The target is an ArsR family transcriptional regulator from Halobacteria.

Target sequence: MGDSEDSDDERDDTGKFTEKYPASAFLDALRNLGGAAGTADVADEIGCPQRTAYHRLSNLRDDGQIDSRQVGGAMLWVVENGG

Starting binder sequence: SERLTVRFKDGTEVTLEARPSPALGEDALTRADLEALAREIERRASAKAAQAVLDFVRANANEKGEIMIYKAHAYLYSLANDPELGRPFSVRLQ

Here is the predicted structure of the unmutated complex.
Amino acid sequence: MGDSEDSDDERDDTGKFTEKYPASAFLDALRNLGGAAGTADVADEIGCPQRTAYHRLSNLRDDGQIDSRQVGGAMLWVVENGG
Amino acid sequence: SERLTVRFKDGTEVTLEARPSPALGEDALTRADLEALAREIERRASAKAAQAVLDFVRANANEKGEIMIYKAHAYLYSLANDPELGRPFSVRLQ
Repeated sequence: MGDSEDSDDERDDTGKFTEKYPASAFLDALRNLGGAAGTADVADEIGCPQRTAYHRLSNLRDDGQIDSRQVGGAMLWVVENGG
Repeated sequence: SERLTVRFKDGTEVTLEARPSPALGEDALTRADLEALAREIERRASAKAAQAVLDFVRANANEKGEIMIYKAHAYLYSLANDPELGRPFSVRLQ
């Protein structure tokens, strides 16, 4: 009886047929939140679990599409300037 | 089931295994794990980075000595990429 609440996007390539939380949604959420936001705020904006938001935002950062900053001990995700 | 791995320039890796925390509702690392990691950071990379980890643990651990793994990873990532520390290690989350 596992509580495997992995999101729809845990599938590798098989996730392309239906993507509940596409990467563009996270970029849009950051822009809607003013260009910088913490993981909890992004998760609330999208309506997804924090672990989903953290992994997706981390992938976007690793791909070079967003950055992250520590401000006062809190981590903020930051969209690239240009939007 | 999530793991956090720090890799030093000498090729040594330290892996911390998170466990579910009822108090946090998320996977957590312990104060003891992060303090042991700080000792390795001090030995192999940077005393400043090690002290930053200790300060982070002191400020963020709950009553049971737990810190949400995502918060720990985010902080270690910022140290790994801090220009003043010269990229003292890398960190990844599995």

All structures and binding changes described here are computed predictions, not experimental observations.

## Variant 1

Incorporating alanine 50 to glycine and alanine 74 to methionine is predicted to boost affinity greatly, giving a defined complex where the starting binder has none. Met74, in the binder's third helix, lies against target Tyr54, Met75, Leu76 and Trp77, and its backbone hydrogen-bonds to Tyr54. Gly50, in the second helix, makes no lasting contact. A long, flexible, nonpolar side chain plausibly suits this hydrophobic patch, although neither swap is tested alone. Both carry forward in the best design so far.

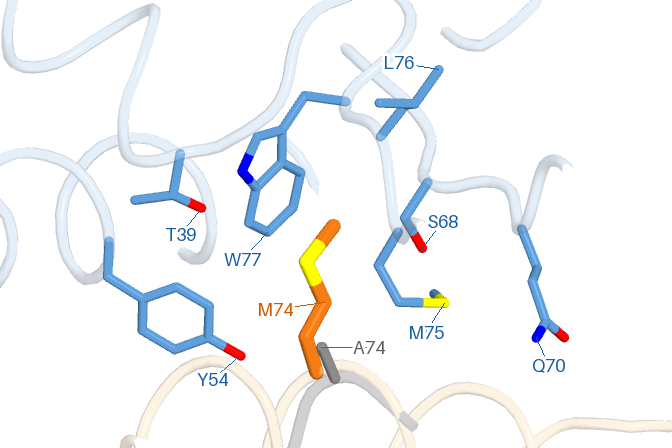
Alanine 74 to methionine near target Tyr54, Met75, Leu76 and Trp77, with the old side chain gray, the new one orange and target residues blue. Here and below, any dashes link polar atoms that lie close in one sampled model; a bond that most other predictions lack is treated as absent in the text.

## Variant 2

The variant with glutamate 2 to proline, tyrosine 70 to valine and tyrosine 77 to tryptophan loses much of its predicted affinity and has no reliable placement. In the best design so far, the binder's loop residue Glu2 hydrogen-bonds to target His55. On the third helix, Tyr70 rests against target Arg51 and Tyr54, while Tyr77 meets Arg61 and hydrogen-bonds to Asp62. The swaps remove a carboxylate, an aromatic ring and a well-placed hydroxyl, any of which could matter. They are discarded.

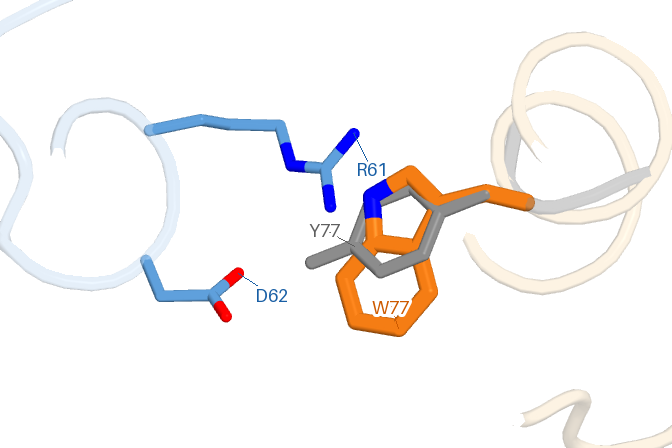
Tyrosine 77 to tryptophan, overlaid on the earlier pose, with target Arg61 and Asp62.

## Variant 3

As a result of glutamate 2 to tyrosine, methionine 74 to tryptophan and tyrosine 77 to glutamate, predicted affinity decreases sharply, and the binding mode becomes uncertain. Rigid tryptophan may not fit the patch that methionine occupies. Glu77 would put a negative charge beside target Asp62, and Tyr2 may not reproduce the bond to His55. None is kept.

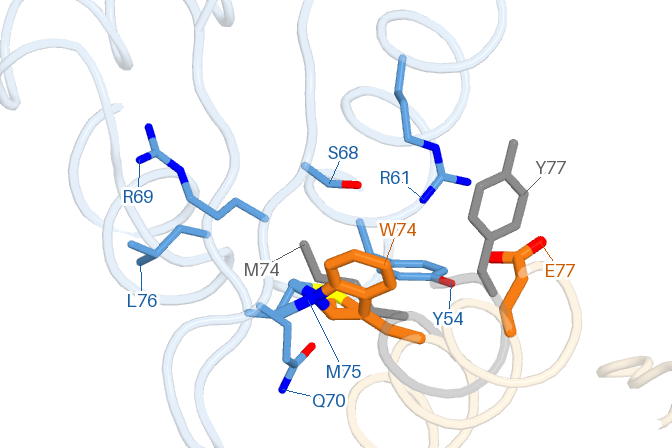
Methionine 74 to tryptophan and tyrosine 77 to glutamate, with target Tyr54, Arg61, Met75 and Leu76.

## Variant 4

Incorporating histidine 73 to serine and methionine 74 to aspartate is expected to reduce affinity greatly, leaving no dependable model of the complex. Both original residues contact and hydrogen-bond to target Tyr54. Serine probably falls short of the histidine ring's reach, and aspartate brings a charge to a largely nonpolar surface. Both swaps are dropped.

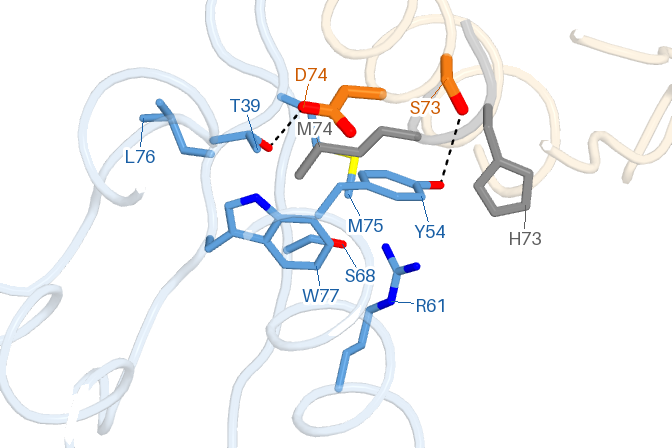
Histidine 73 to serine and methionine 74 to aspartate, with target Tyr54, Met75, Leu76 and Trp77.

## Variant 5

The variant with tyrosine 75 to glutamine and leucine 93 to alanine loses considerable predicted affinity and cannot be placed with confidence. Binder Tyr75, on the third helix, covers target Met75, and Leu93, on the last strand, sits against Tyr54 and His55. Each swap removes nonpolar surface, which may explain the loss. Neither is retained.

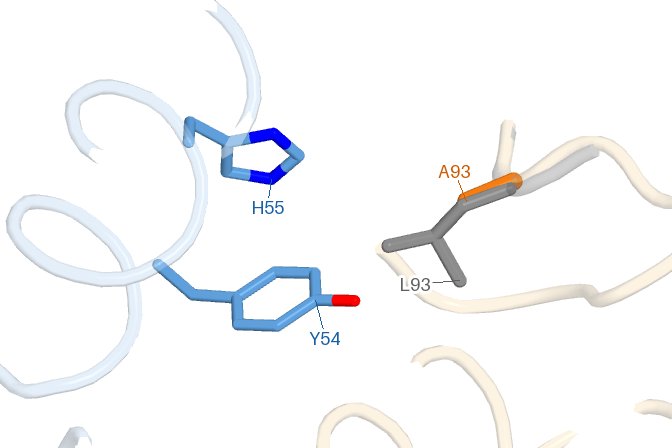
Leucine 93 to alanine, overlaid on the earlier pose, with target Tyr54 and His55.

## Variant 6

As a result of glutamate 26 to tyrosine, asparagine 60 to glutamine and tyrosine 75 to glutamine, computed affinity falls steeply and no clear arrangement remains. Binder Glu26, on a strand, lies against target Gln50, while Asn60, on the second helix, only grazes Gly73. Gln75 appears in a second weakened variant, suggesting that the ring over target Met75 is useful, but other swaps accompany it both times. All three are discarded.

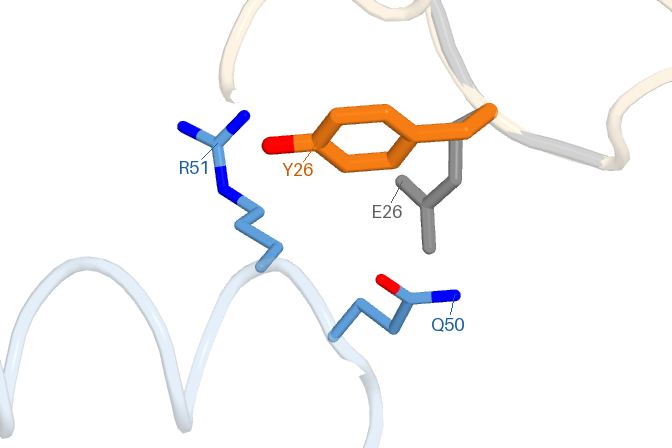
Glutamate 26 to tyrosine, overlaid on the earlier pose, with target Gln50 and Arg51.

## Variant 7

Incorporating tyrosine 70 to leucine, methionine 74 to tyrosine and leucine 93 to alanine is predicted to reduce affinity greatly, with the complex left unresolved. All three original residues touch target Tyr54. The replacements remain largely hydrophobic, so shape around this ring probably matters as well as nonpolar character. The best design so far stands.

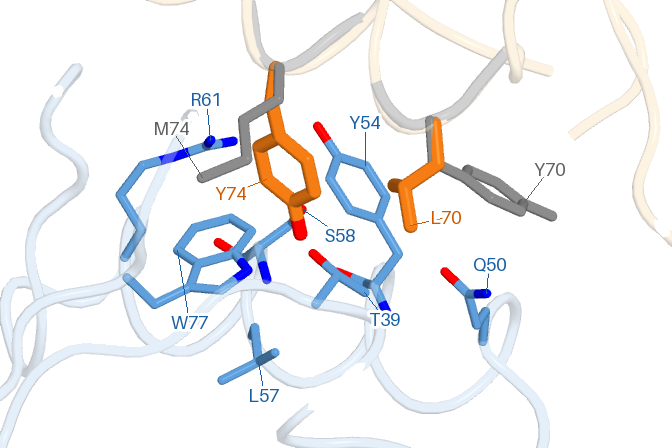
Tyrosine 70 to leucine and methionine 74 to tyrosine, overlaid on the earlier pose, with target Gln50, Tyr54 and Trp77.

## Variant 8

The variant with glutamate 26 to alanine and methionine 68 to isoleucine loses much of its modelled affinity and lacks a settled position. Both binder residues sit on strands and contact target Gln50. Shortening one and branching the other could loosen the fit there, though the contacts do not establish why the loss is so large. Neither swap is kept.

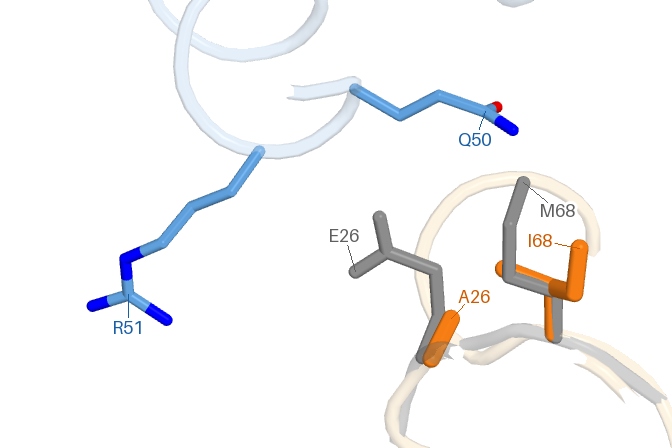
Glutamate 26 to alanine and methionine 68 to isoleucine, overlaid on the earlier pose, with target Gln50 and Arg51.

## Variant 9

As a result of glutamate 2 to proline and methionine 68 to arginine, predicted affinity drops sharply, and the model finds no reliable complex. Proline cannot supply the side-chain hydrogen bond to target His55. Arg68 adds positive charge beside target Gln50, where neighboring Arg51 may repel it. Both are dropped.

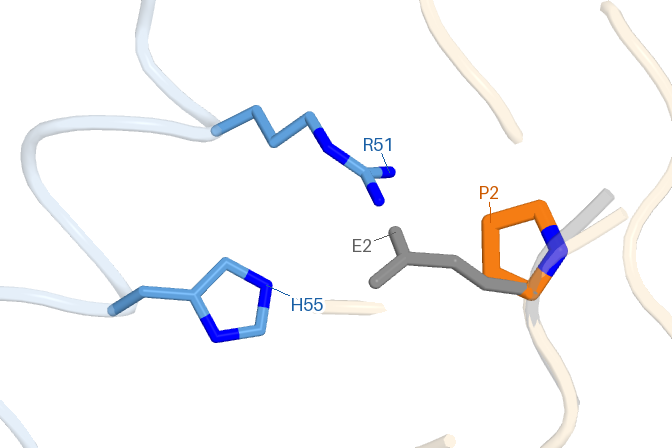
Glutamate 2 to proline, overlaid on the earlier pose, with target Arg51 and His55.

## Variant 10

Incorporating glutamate 26 to alanine, asparagine 60 to arginine and tyrosine 70 to arginine is expected to reduce affinity greatly, leaving the binder's position in doubt. Arg70 replaces the ring against target Arg51 and Tyr54 with a potentially repulsive charge. The other swaps alter the residues facing target Gln50 and Gly73, so no single cause can be assigned. None carries forward.

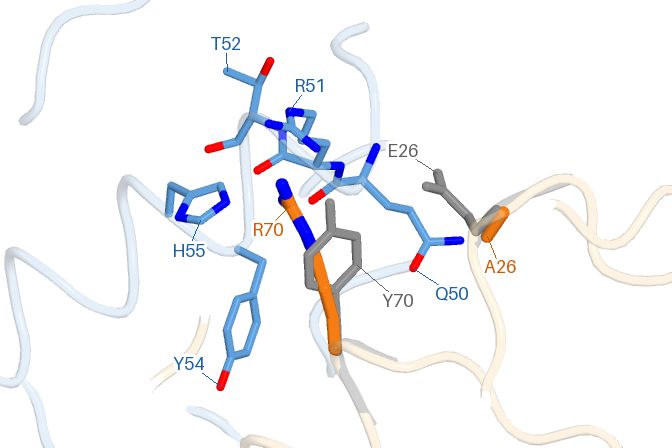
Tyrosine 70 to arginine and glutamate 26 to alanine, overlaid on the earlier pose, with target Gln50, Arg51 and Tyr54.

## Variant 11

The variant with glutamate 2 to aspartate and leucine 93 to valine loses much of its predicted affinity and has no well-defined binding mode. Each swap preserves the side chain's chemistry but shortens it by one carbon. Both original residues contact target His55, and Leu93 also meets Tyr54, so reach may be important at one or both positions. The swaps are discarded.

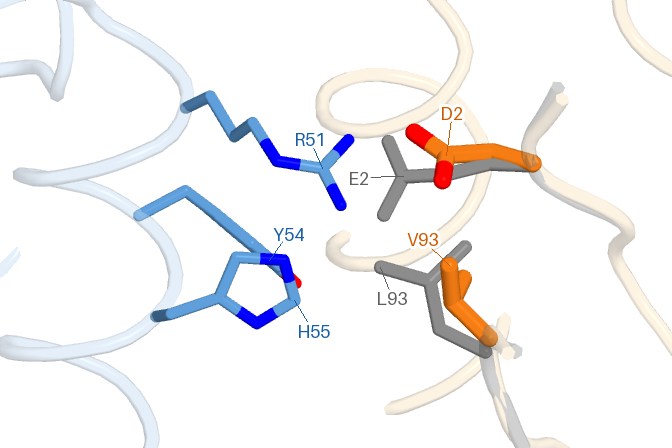
Glutamate 2 to aspartate and leucine 93 to valine, overlaid on the earlier pose, with target Arg51, Tyr54 and His55.

## Variant 12

As a result of glutamate 26 to tryptophan and leucine 93 to lysine, computed affinity decreases greatly and the placement becomes unreliable. Tryptophan may crowd target Gln50, while lysine substitutes a charged tip for the nonpolar contact with Tyr54 and His55. The best design so far is unchanged.

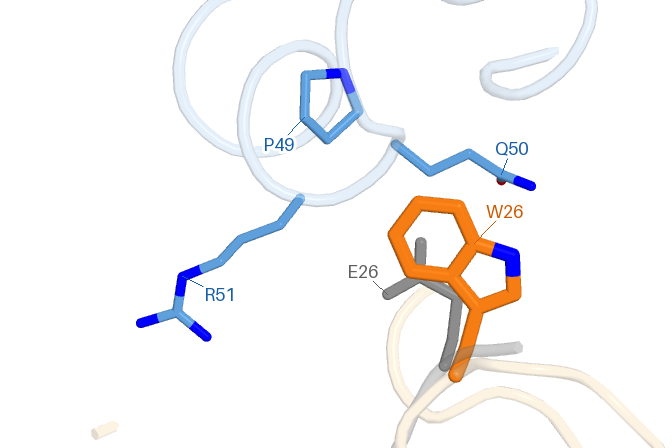
Glutamate 26 to tryptophan, overlaid on the earlier pose, with target Pro49, Gln50 and Arg51.

## Variant 13

Incorporating methionine 68 to valine, lysine 71 to asparagine and arginine 87 to lysine is predicted to boost affinity. Val68 only brushes target Gln50, which methionine contacted more fully. Asn71, on the third helix, lightly touches target Thr39 and Met75, where lysine had no stable partner. Loop position 87 makes no lasting contact before or after.

Elsewhere, binder Asn60 gains a hydrogen bond to the backbone of target Gly73, Tyr70 reaches Gln50, and Met74 reaches Ser68. Binder Glu2 loses its bond to His55 and now forms a salt bridge with Arg51. The gain may reflect this resettling of the interface, but it cannot be credited to one swap. All three enter the best design so far.

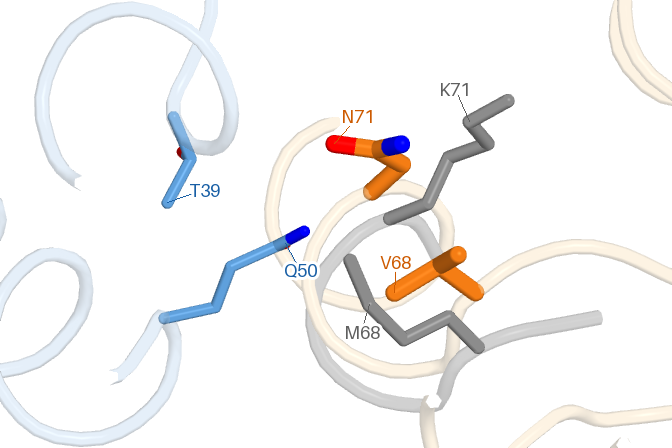
Methionine 68 to valine and lysine 71 to asparagine, with target Thr39 and Gln50.

## Variant 14

The variant with glutamate 26 to arginine and tyrosine 70 to alanine loses considerable predicted affinity, and no trustworthy complex emerges. In the best design so far, Glu26 hydrogen-bonds to target Gln50, and Tyr70 spans Gln50, Arg51 and Tyr54. Removing that ring and reversing a charge near Arg51 could each be costly. Neither swap is retained.

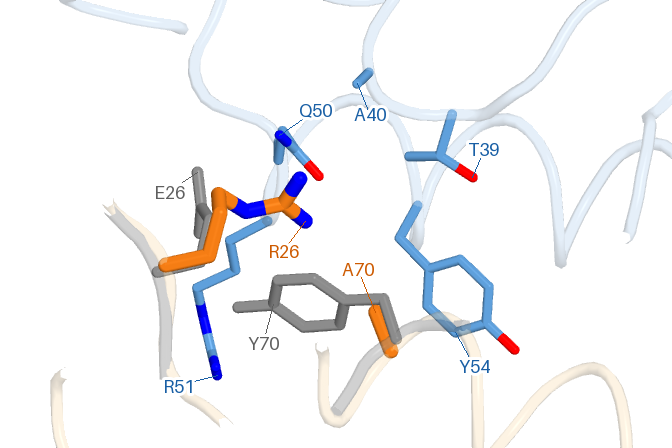
Glutamate 26 to arginine and tyrosine 70 to alanine, overlaid on the earlier pose, with target Gln50, Arg51 and Tyr54.

## Variant 15

As a result of glutamate 2 to aspartate and histidine 73 to tyrosine, modelled affinity falls steeply and the binding arrangement is uncertain. Aspartate may be too short for the salt bridge with target Arg51. Tyrosine is larger than histidine and positions its polar group differently, which could disrupt the hydrogen bond to target Tyr54. Both are dropped.

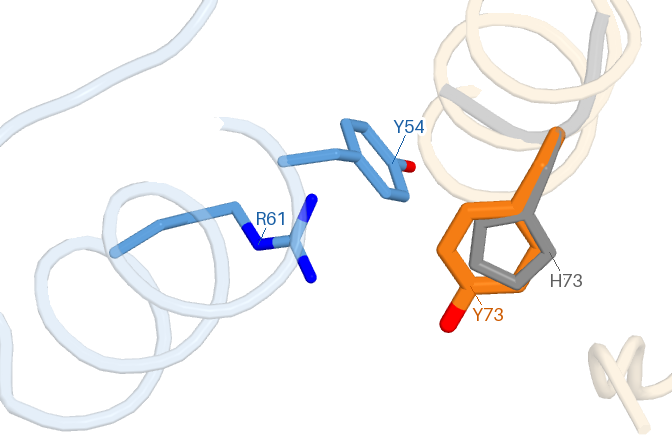
Histidine 73 to tyrosine, overlaid on the earlier pose, with target Tyr54 and Arg61.

## Variant 16

Incorporating phenylalanine 56 to methionine and tyrosine 70 to tryptophan is predicted to reduce affinity greatly, although the complex stays defined. Binder Phe56, on the second helix, rests against target Met75, whereas Met56 holds no consistent contact. Trp70 keeps target Arg51 and Tyr54 but loses Gln50. Either lost contact may contribute, and the swaps are discarded.

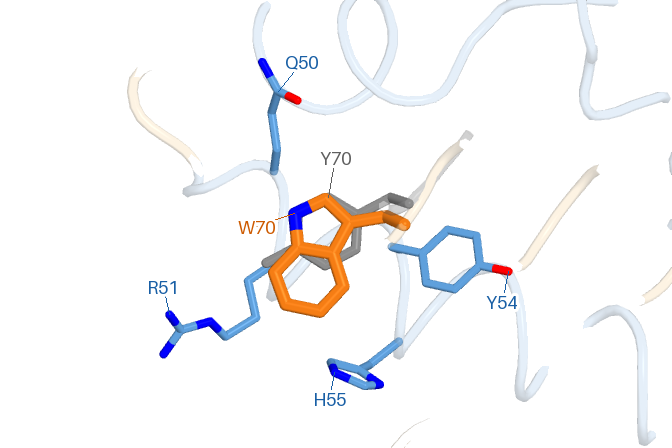
Tyrosine 70 to tryptophan, with target Gln50, Arg51, Tyr54 and His55.

## Variant 17

The variant with glutamate 26 to alanine, alanine 52 to lysine and methionine 74 to alanine loses much of its predicted affinity. Ala26 gives up the hydrogen bond to target Gln50 and only skims it. Position 52, on the second helix, has no stable contact either way. Ala74 keeps the backbone hydrogen bond and still touches target Tyr54 and Met75, but loses Ser68, Leu76 and Trp77. This supports a role for methionine's length without isolating it. None is kept.

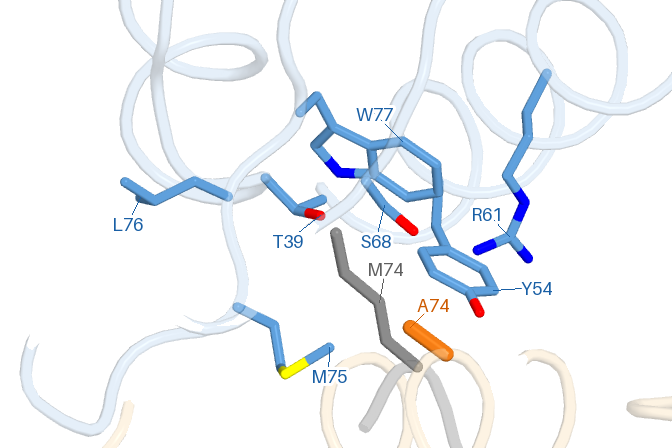
Methionine 74 to alanine, with target Tyr54, Ser68, Met75, Leu76 and Trp77.

## What the predictions favor

The best design overall is variant 13, which carries Gly50, Val68, Asn71, Met74 and Lys87. Its interface is modelled with confidence, and its predicted binding is far stronger than that of the starting binder.

Final sequence: SERLTVRFKDGTEVTLEARPSPALGEDALTRADLEALAREIERRASAKAGQAVLDFVRANANEKGEIVIYNAHMYLYSLANDPELGKPFSVRLQ

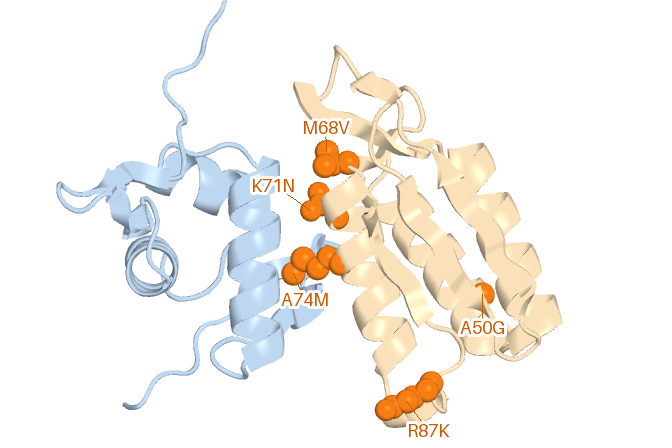
The final complex, with the target pale blue, the binder pale orange and side chains that differ from the start as orange spheres.

The predictions favor an interface built on the binder's third helix and centered on target Tyr54. Position 74 suits a long, flexible, nonpolar methionine that extends to target Ser68, Met75, Leu76 and Trp77. Binder Tyr70, hydrogen-bonding His73 and Leu93 complete the enclosure of Tyr54, while aromatic Phe56 and Tyr75 cover target Met75.

Around this core, the favored polar pairings are binder Glu2 with target Arg51, Glu26 with Gln50, Asn60 with the Gly73 backbone, and Tyr77 with Asp62. Because every variant combines swaps, these individual preferences remain inferences. The predictions argue against shortening these side chains, substituting bulkier rings, placing charge on the nonpolar contacts, or adding positive charge near target Arg51.